# Fitting a minibinder to phosphoserine aminotransferase

The surface this binder covers on its target, phosphoserine aminotransferase from Ustilaginaceae, takes in a short helix, several strands and the loops beside them. It mixes nonpolar side chains with polar and charged ones.

Target sequence: MSKPSISLTHAFTMTLTVGAPHALPGTPVGDRSFIPVTGGTVEGEGVEAKVTPNGGDFAIVRDGYGKLDVRVHAITQDGEALYIQYYGHLEVTSAVAKILGGDASAQSTNFDDQYLLTTPVIEAPATSKLAWVNRTVFVGKGRFEISSDGLAVVYEVFKAK

Starting minibinder, 76 residues: MNEKIFDKKLEEYVKNKNIELTVEEAKDAYSAMSAYLEMAPGATAMTYQADGKSIKFTGEEMREFVKEYEKLLKEQ

The predicted pose of the binder on its target:
């Protein structure tokens, strides 16, 4: 009996601009850090949405990995709200450590330079052309982008079938 | 001069600890460890990657590396 397969098809590119971390070291669950989301975009499937500066990552860093816990809000070009939440795992490589620590020598990464995989949940209004996201399983893969304007995390987000 | 002496002492340290890093890689590793420990003071591991090499440091090894590096900086 053959096992079933799952395929991934690209749906969105999500870019999150982020601010400096606010550390909560030594909690009972480990070193927690809040990383504010200051903006960004969600593009794909006929959508252009702007990420509002009202979200963040309540990460836990332990054993060389970040356990991500992110919630963000976005508004589409048509004025519709999107809710986006994801868990994920981030390998803290030396390159990632420099980025998150704000080292002056930090550089952008490629998608394969670190393990950064996420499980986004995306919600749209029931009347939206995007309502299909409400019943879709997503997987995201991320990298870091550094520019003169600051730090962004770029995710390619895939729908599972 | 001071930079040349620092490099020699750093090279000696990494060789004595069997850390397979060049002097420039060790300077890069220090930058990464410093940034990481500032963000996550309780860090228990980090992986240094460069030029096809990958070296895992425990939290104890990172803190020792940072301590020795900063001692060498003060000595120049």
């Amino acid at each position: 009996m053959s096992k079933p397969s799952i395929s991934l098809t690209h749906a969105f590119t999500m870019t999150l601009t982020v601010g400096a971390p606010h550390a909560l070291p030594g909690t009972p669950v480990g070193d927690r850090s809040f990383i504010p989301v200051t903006g960004g975009t969600v593009e794909g499937e006929g959508v252009e949405a702007k990420v509002t500066p009202n979200g963040g990552d309540f990460a836990i860093v332990r054993d060389g990995y970040g356990k991500l816990d992110v919630r963000v809000h976005a508004i589409t070009q048509d004025g519709e709200a999107l809710y986006i939440q994801y868990y994920g795992h981030l390998e803290v490589t030396s390159a990632v450590a420099k980025i998150l620590g704000g080292d002056a020598s930090a550089q952008s990464t490629n998608f394969d330079d670190q393990y950064l995989l996420t499980t986004p949940v995306i919600e749209a209004p029931a009347t939206s052309k995007l309502a299909w996201v409400n019943r879709t399983v997503f997987v995201g893969k991320g990298r870091f982008e550094i520019s003169s304007d600051g730090l962004a995390v770029v995710y390619e987000v895939f729908k599972a079938k | 001069m001071n930079e040349k002496i620092f490099d020699k002492k750093l090279e000696e340290y990494v060789k004595n600890k069997n850390i397979e890093l060049t002097v420039e890689e060790a300077k890069d590793a220090y930058s990464a460890m410093s940034a990481y420990l500032e963000m996550a003071p309780g860090a228990t591991a980090m992986t240094y990657q460069a030029d096809g090499k990958s070296i895992k440091f425990t939290g104890e090894e990172m803190r020792e590396f940072v301590k020795e590096y900063e001692k060498l900086l003060k000595e120049q």

All structures and binding changes here are computed predictions, not measurements. Each trial makes one or more replacements in the incumbent, the best design so far, and they are kept only if the variant improves on it.

## Trial 1: Tyr36 to Ile

What's the likely effect of changing Tyr36 to Ile in the binder's second helix?

Result: Likely a loss in binding. Tyr36 rests against the target's Val61, Val92 and Ala97, whereas the variant cannot be reliably placed. Isoleucine is also hydrophobic, but may be too short to span this patch.

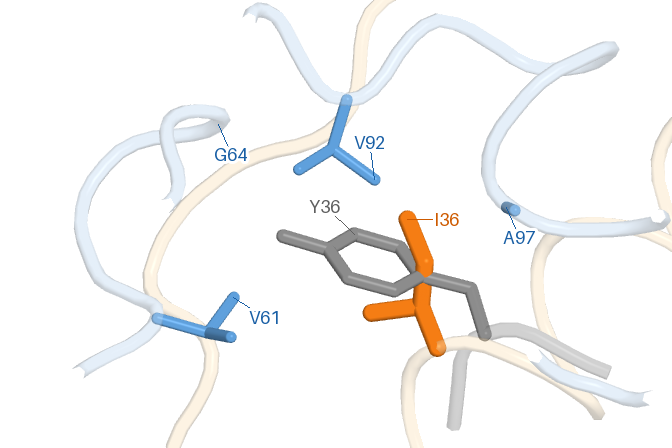
Tyr36 to Ile, with the old side chain gray, the new one orange, and target residues Val61, Val92 and Ala97 blue. Here and below, any dashes link polar atoms that lie close in one sampled model; the text counts only contacts that most of the models share.

## Trial 2: Ala40 to Met and Gln49 to Lys

Do Ala40 to Met, in a binder loop, and Gln49 to Lys, in its first strand, favour binding or disfavour it?

Result: They strongly favour it in the prediction, and both enter the incumbent. Ala40 has no steady partner, while Met40 reaches the target's Ala23, Pro25, Asp31 and Ser33. Lys49 keeps glutamine's contacts with target Thr93 and Ser94 and adds a salt bridge to Glu91.

Elsewhere, binder Met46 gains packing against target Val92 and Ala97, and binder Lys56 pairs with Asp63, although some contacts of binder Tyr36, Gly42 and Thr44 go. Added burial and charge pairing may both help, but their shares cannot be separated.

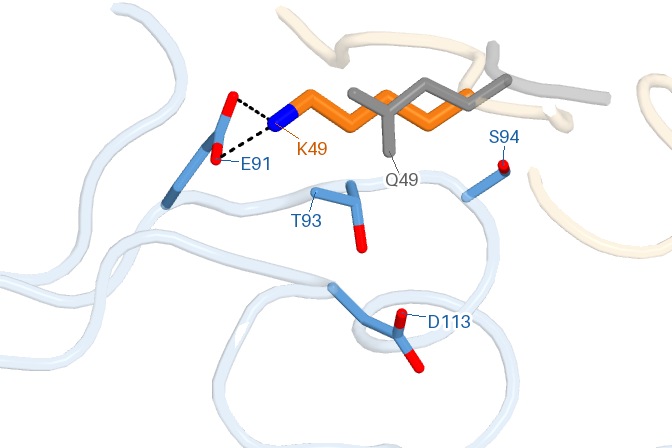
Gln49 to Lys, with target Glu91, Thr93 and Ser94.

## Trial 3: Thr47 to Met

Could Thr47 to Met, in the first strand, cost the binder some of its grip?

Result: Yes, the modelled grip loosens. Both residues form backbone hydrogen bonds with target Val92 and Ser94, so the contacts don't explain the loss. Threonine's branched side chain may simply support the strand shape better.

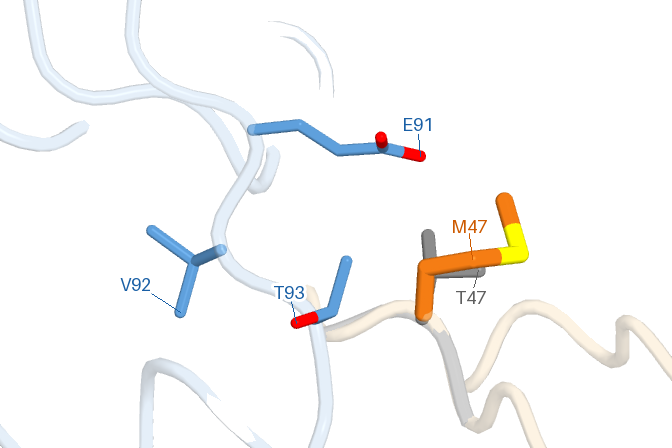
Thr47 to Met, with target Glu91, Val92 and Thr93.

## Trial 4: Tyr48 to Leu

Does the binder gain or lose affinity with Tyr48 to Leu, in the same strand?

Result: It loses predicted affinity. Tyrosine lies against target Ser94, which leucine only grazes. Binder Lys49 also loses its backbone hydrogen bond to Ser94, and Met40 leaves target Ala23 and Pro25, suggesting that the ring helps seat the whole binder.

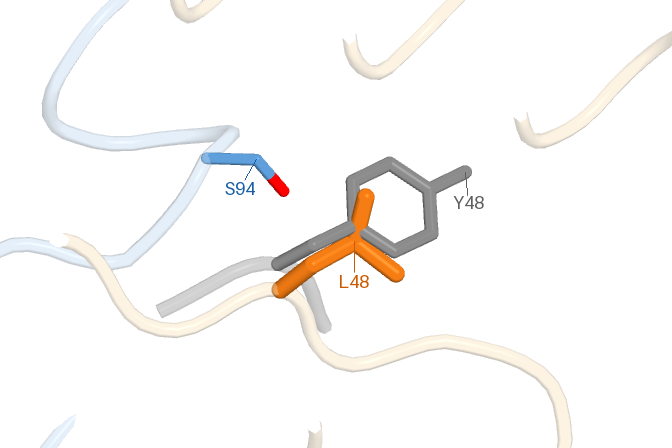
Tyr48 to Leu, with target Ser94.

## Trial 5: Lys49 to His

Is Lys49 to His in the binder a neutral change for binding?

Result: No, it's predicted to be very detrimental. Lysine forms a salt bridge with target Glu91, and with histidine no dependable complex emerges. Shorter and mostly uncharged, histidine is probably a poor partner for that carboxylate.

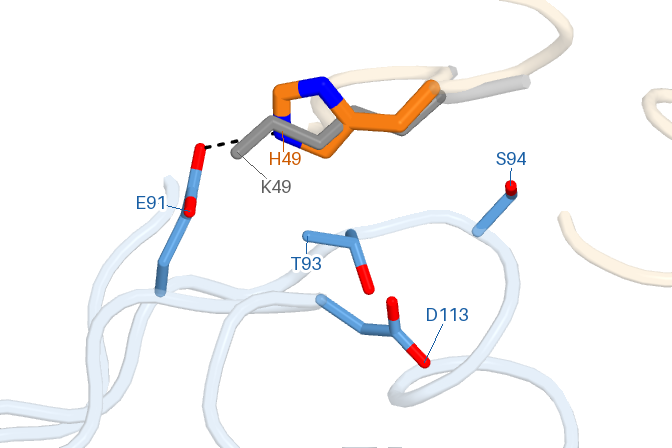
Lys49 to His, with target Glu91, Thr93 and Ser94.

## Trial 6: Lys49 to Tyr

What's the likely effect of changing the binder's Lys49 to Tyr?

Result: Likely a large loss in binding. Tyrosine touches target Glu91 and Thr93 and hydrogen-bonds to Glu91, but the salt bridge and the backbone bond to Ser94 disappear. A neutral hydrogen bond seems an inadequate substitute.

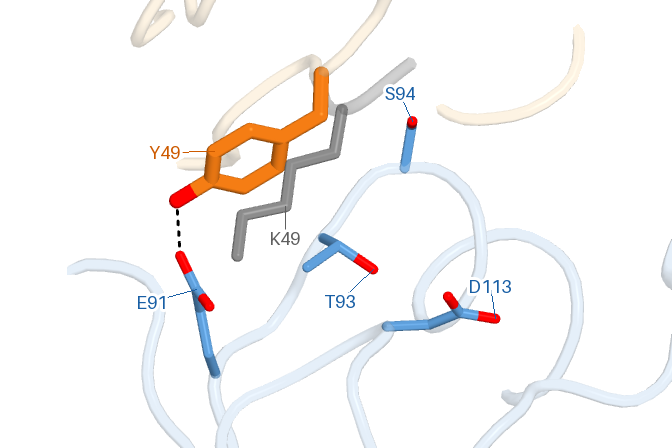
Lys49 to Tyr, with target Glu91, Thr93 and Ser94.

## Trial 7: Thr47 to Lys

Does Thr47 to Lys in the binder favour binding or disfavour it?

Result: It disfavours it, as modelled. Lysine keeps the backbone bonds to target Val92 and Ser94 and adds a salt bridge to Glu91, while binder Met46 slips off Val92. Since binder Lys49 already pairs with Glu91, the extra charge may not repay the loss of a good strand former.

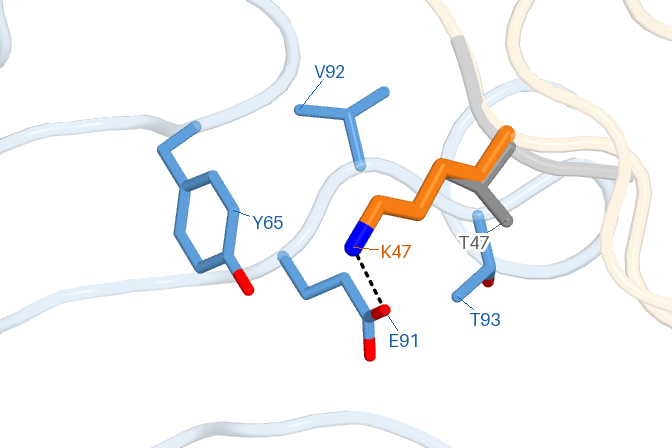
Thr47 to Lys, with target Tyr65, Glu91, Val92 and Thr93.

## Trial 8: Ala32 to Tyr and Gly42 to Tyr

Could Ala32 to Tyr, in the second helix, and Gly42 to Tyr, in the loop, cost the binder some grip?

Result: Yes, the predicted grip loosens sharply. Ala32 sits against target Ser94 and Lys98, and Gly42 just brushes Asp31. The variant's placement is uncertain. A ring may not fit where alanine does, though either replacement could be responsible.

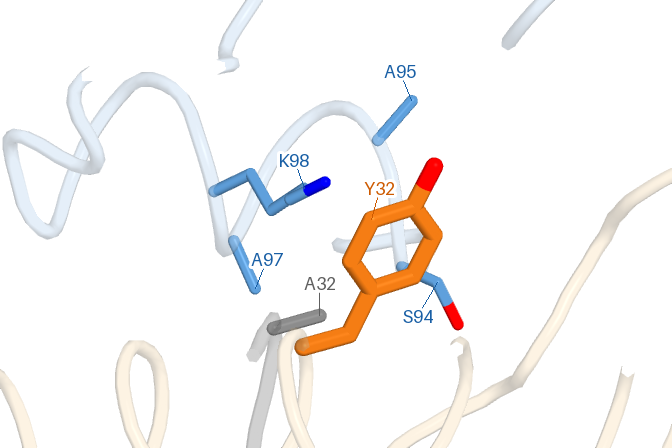
Ala32 to Tyr, with target Ser94, Ala97 and Lys98.

## Trial 9: Ala45 to Tyr

Does the binder gain or lose affinity with Ala45 to Tyr, in its first strand?

Result: It loses much of its computed affinity. Alanine's methyl group nestles against target Asp63, and the tyrosine variant finds no convincing position. There is probably too little room for a ring beside this target loop.

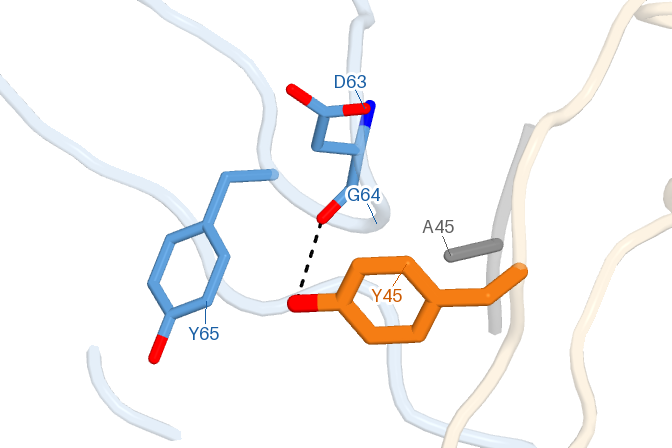
Ala45 to Tyr, with target Asp63, Gly64 and Tyr65.

## Trial 10: Lys56 to His

Is Lys56 to His, in the binder's second strand, neutral for binding?

Result: No, it's expected to be detrimental. Lysine forms a salt bridge with target Asp63, while histidine makes no lasting contact, presumably lacking the reach and charge. Binder Met40 also parts from target Pro25.

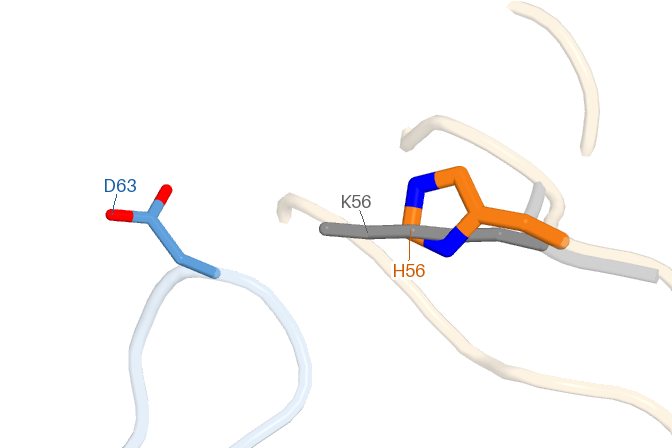
Lys56 to His, with target Asp63.

## Trial 11: Lys49 to Gly

What's the likely effect of changing the binder's Lys49 to Gly?

Result: Likely a large loss in binding. Glycine removes the side chain that meets target Glu91 and Thr93, and the complex can no longer be modelled with confidence. Its flexibility may also unsettle the strand.

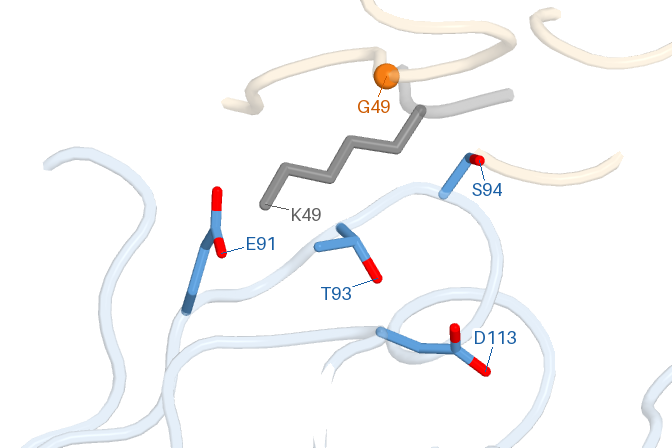
Lys49 to Gly, with target Glu91, Thr93 and Ser94.

## Trial 12: Gly42 to Thr

Does Gly42 to Thr, in the binder's loop, favour binding or disfavour it?

Result: It greatly favours predicted binding, and Thr42 joins the incumbent. Where glycine only skims target Asp31, threonine hydrogen-bonds to it and to the backbone of Gly26, and fits against Pro25 and Gly26. Nearby, binder Met39 shifts from target Pro21 to Ala23, and Met40 leaves Ser33. A compact side chain offering both a hydroxyl and a methyl group appears well suited to this partly polar surface.

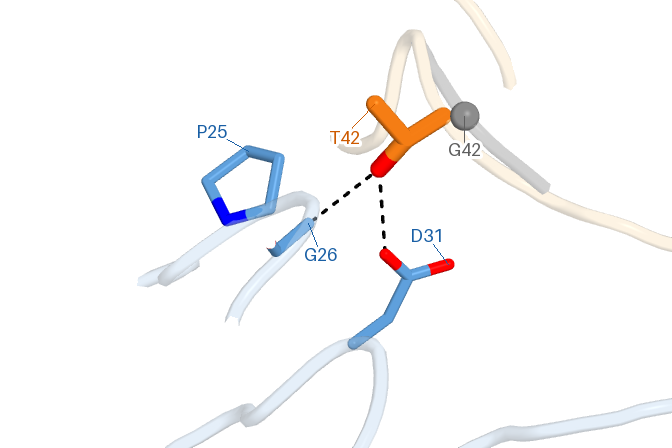
Gly42 to Thr, with target Pro25, Gly26 and Asp31.

## Trial 13: Tyr48 to Gln and Lys49 to Asn

Could Tyr48 to Gln with Lys49 to Asn cost the binder some grip?

Result: Yes, the modelled grip loosens greatly. Gln48 hydrogen-bonds to target Ser94 and Asn49 to Glu91, but both positions lose their packing, and the salt bridge goes. The amides together apparently cannot make up for the ring and the charge.

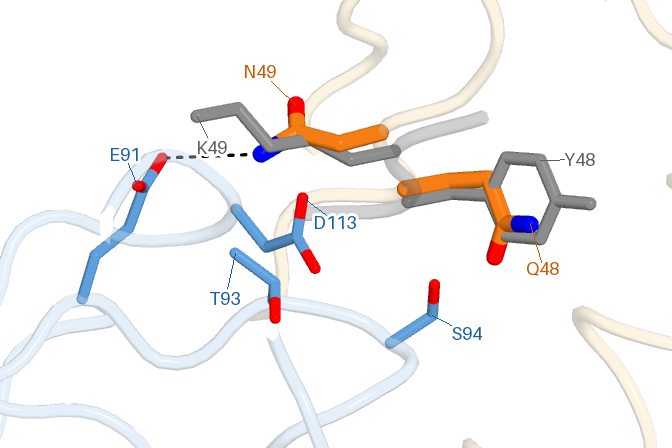
Tyr48 to Gln and Lys49 to Asn, with target Glu91, Thr93 and Ser94.

## Trial 14: Met40 to Tyr

Does the binder gain or lose affinity with Met40 to Tyr, in its loop?

Result: It loses a great deal of predicted affinity. Tyrosine gives up target Ala23 and Pro25 for Ser33, Val61 and Leu100. Meanwhile, binder Met39 leaves Leu100, and Thr42 loses its Pro25 contact and its hydrogen bond to Gly26. The rigid ring seems to win contacts at its neighbours' expense.

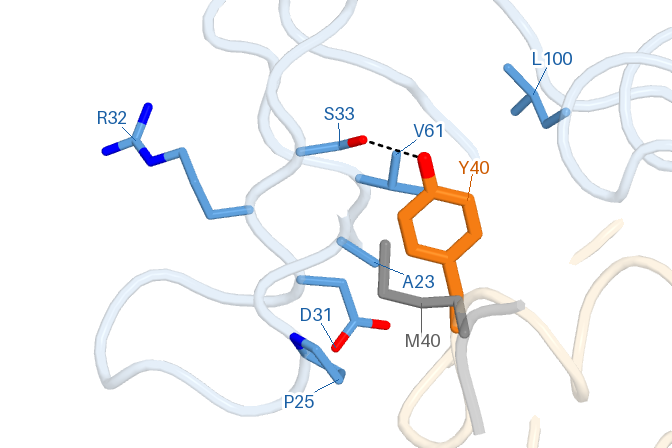
Met40 to Tyr, with target Ala23, Pro25, Ser33, Val61 and Leu100.

## Trial 15: Ser31 to Asn and Tyr48 to Thr

Is Ser31 to Asn, in the binder's second helix, neutral when combined with Tyr48 to Thr?

Result: No, the pair is computed to be detrimental. Like serine, Asn31 hardly reaches target Lys98 and Asp103. Thr48 still meets target Ser94, but binder Lys49 loses its backbone bond there. That echoes Tyr48 to Leu, although this trial isolates neither replacement.

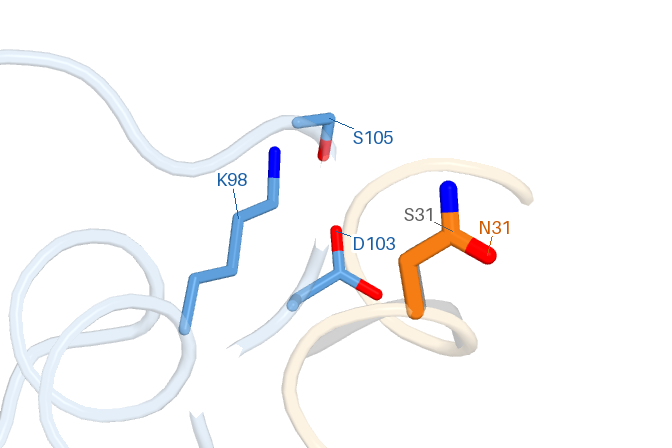
Ser31 to Asn, with target Lys98, Asp103 and Ser105.

## Trial 16: Met40 to Val and Ala45 to Glu

What's the likely effect of changing the binder's Met40 to Val and Ala45 to Glu?

Result: Likely a large loss in binding. No trustworthy arrangement emerges, so only the old contacts offer clues. Valine may fall short of target Ala23, Pro25 and Asp31, and glutamate may be repelled by Asp63. Either could account for the loss.

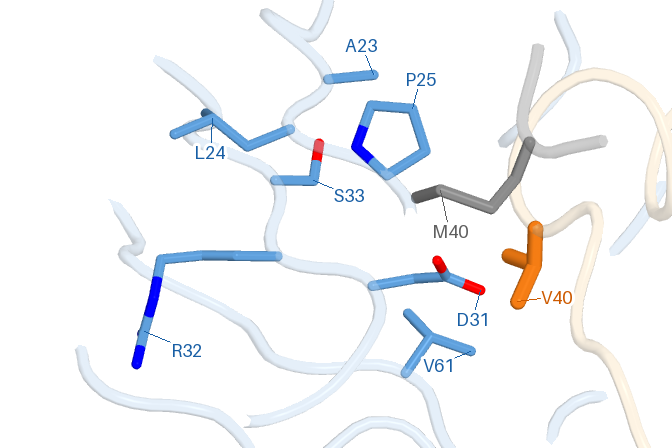
Met40 to Val, with target Ala23, Pro25 and Asp31.

## Trial 17: Tyr36 to Asn and Ala43 to Met

Do the binder's Tyr36 to Asn and Ala43 to Met favour binding or disfavour it?

Result: They strongly disfavour it in the prediction. Tyr36 covers target Val92 and Ala97, while loop residue Ala43 lightly touches Asp31. The variant's position is unresolved. Small, polar asparagine plausibly leaves the nonpolar patch uncovered, but methionine could also crowd the loop.

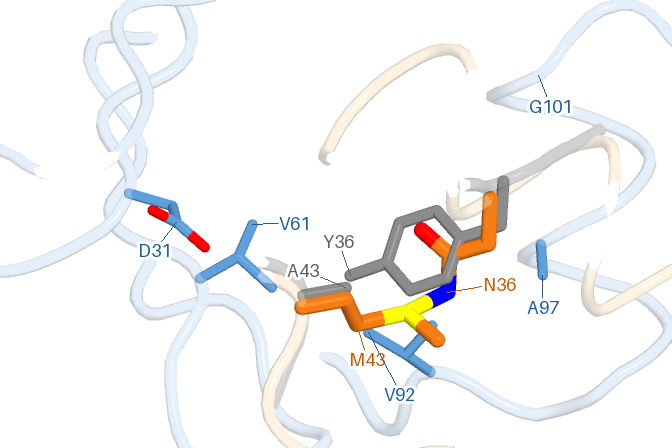
Tyr36 to Asn and Ala43 to Met, with target Asp31, Val92 and Ala97.

## The final design

The best design comes from trial 12 and carries Ala40 to Met, Gly42 to Thr and Gln49 to Lys. It is predicted to bind far better than the start, with a confidently modelled interface.

Final sequence: MNEKIFDKKLEEYVKNKNIELTVEEAKDAYSAMSAYLEMMPTATAMTYKADGKSIKFTGEEMREFVKEYEKLLKEQ

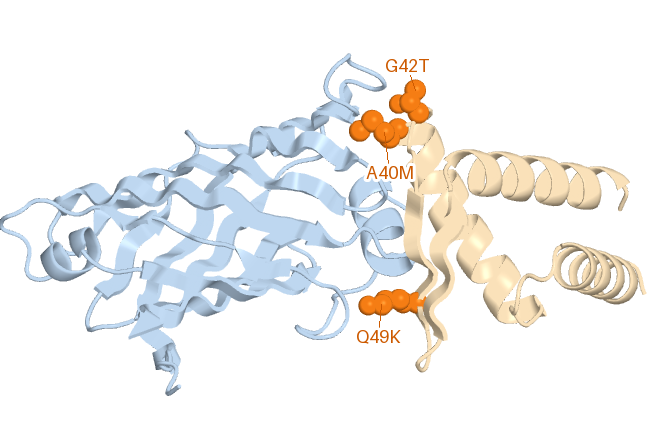
The final complex, with the target pale blue, the binder pale orange, and side chains that differ from the start as orange spheres.

## What this target wants from a binder

The predictions favour a binder strand that pairs with the backbone of target Val92 and Ser94, with threonine at 47 and tyrosine at 48. They also favour long, positive side chains at 49 and 56, facing target Glu91 and Asp63.

Binder Tyr36 and Met46 cover the nonpolar patch at target Val92 and Ala97. In the binder's loop, flexible Met40 and small, hydrogen-bonding Thr42 suit the surface around target Pro25 and Asp31.

The predictions argue against removing the charge at binder positions 49 or 56, shrinking Tyr36 or Tyr48, and putting bulky rings at 40 or 45. A new contact seems to be worth little if it displaces those that already fit.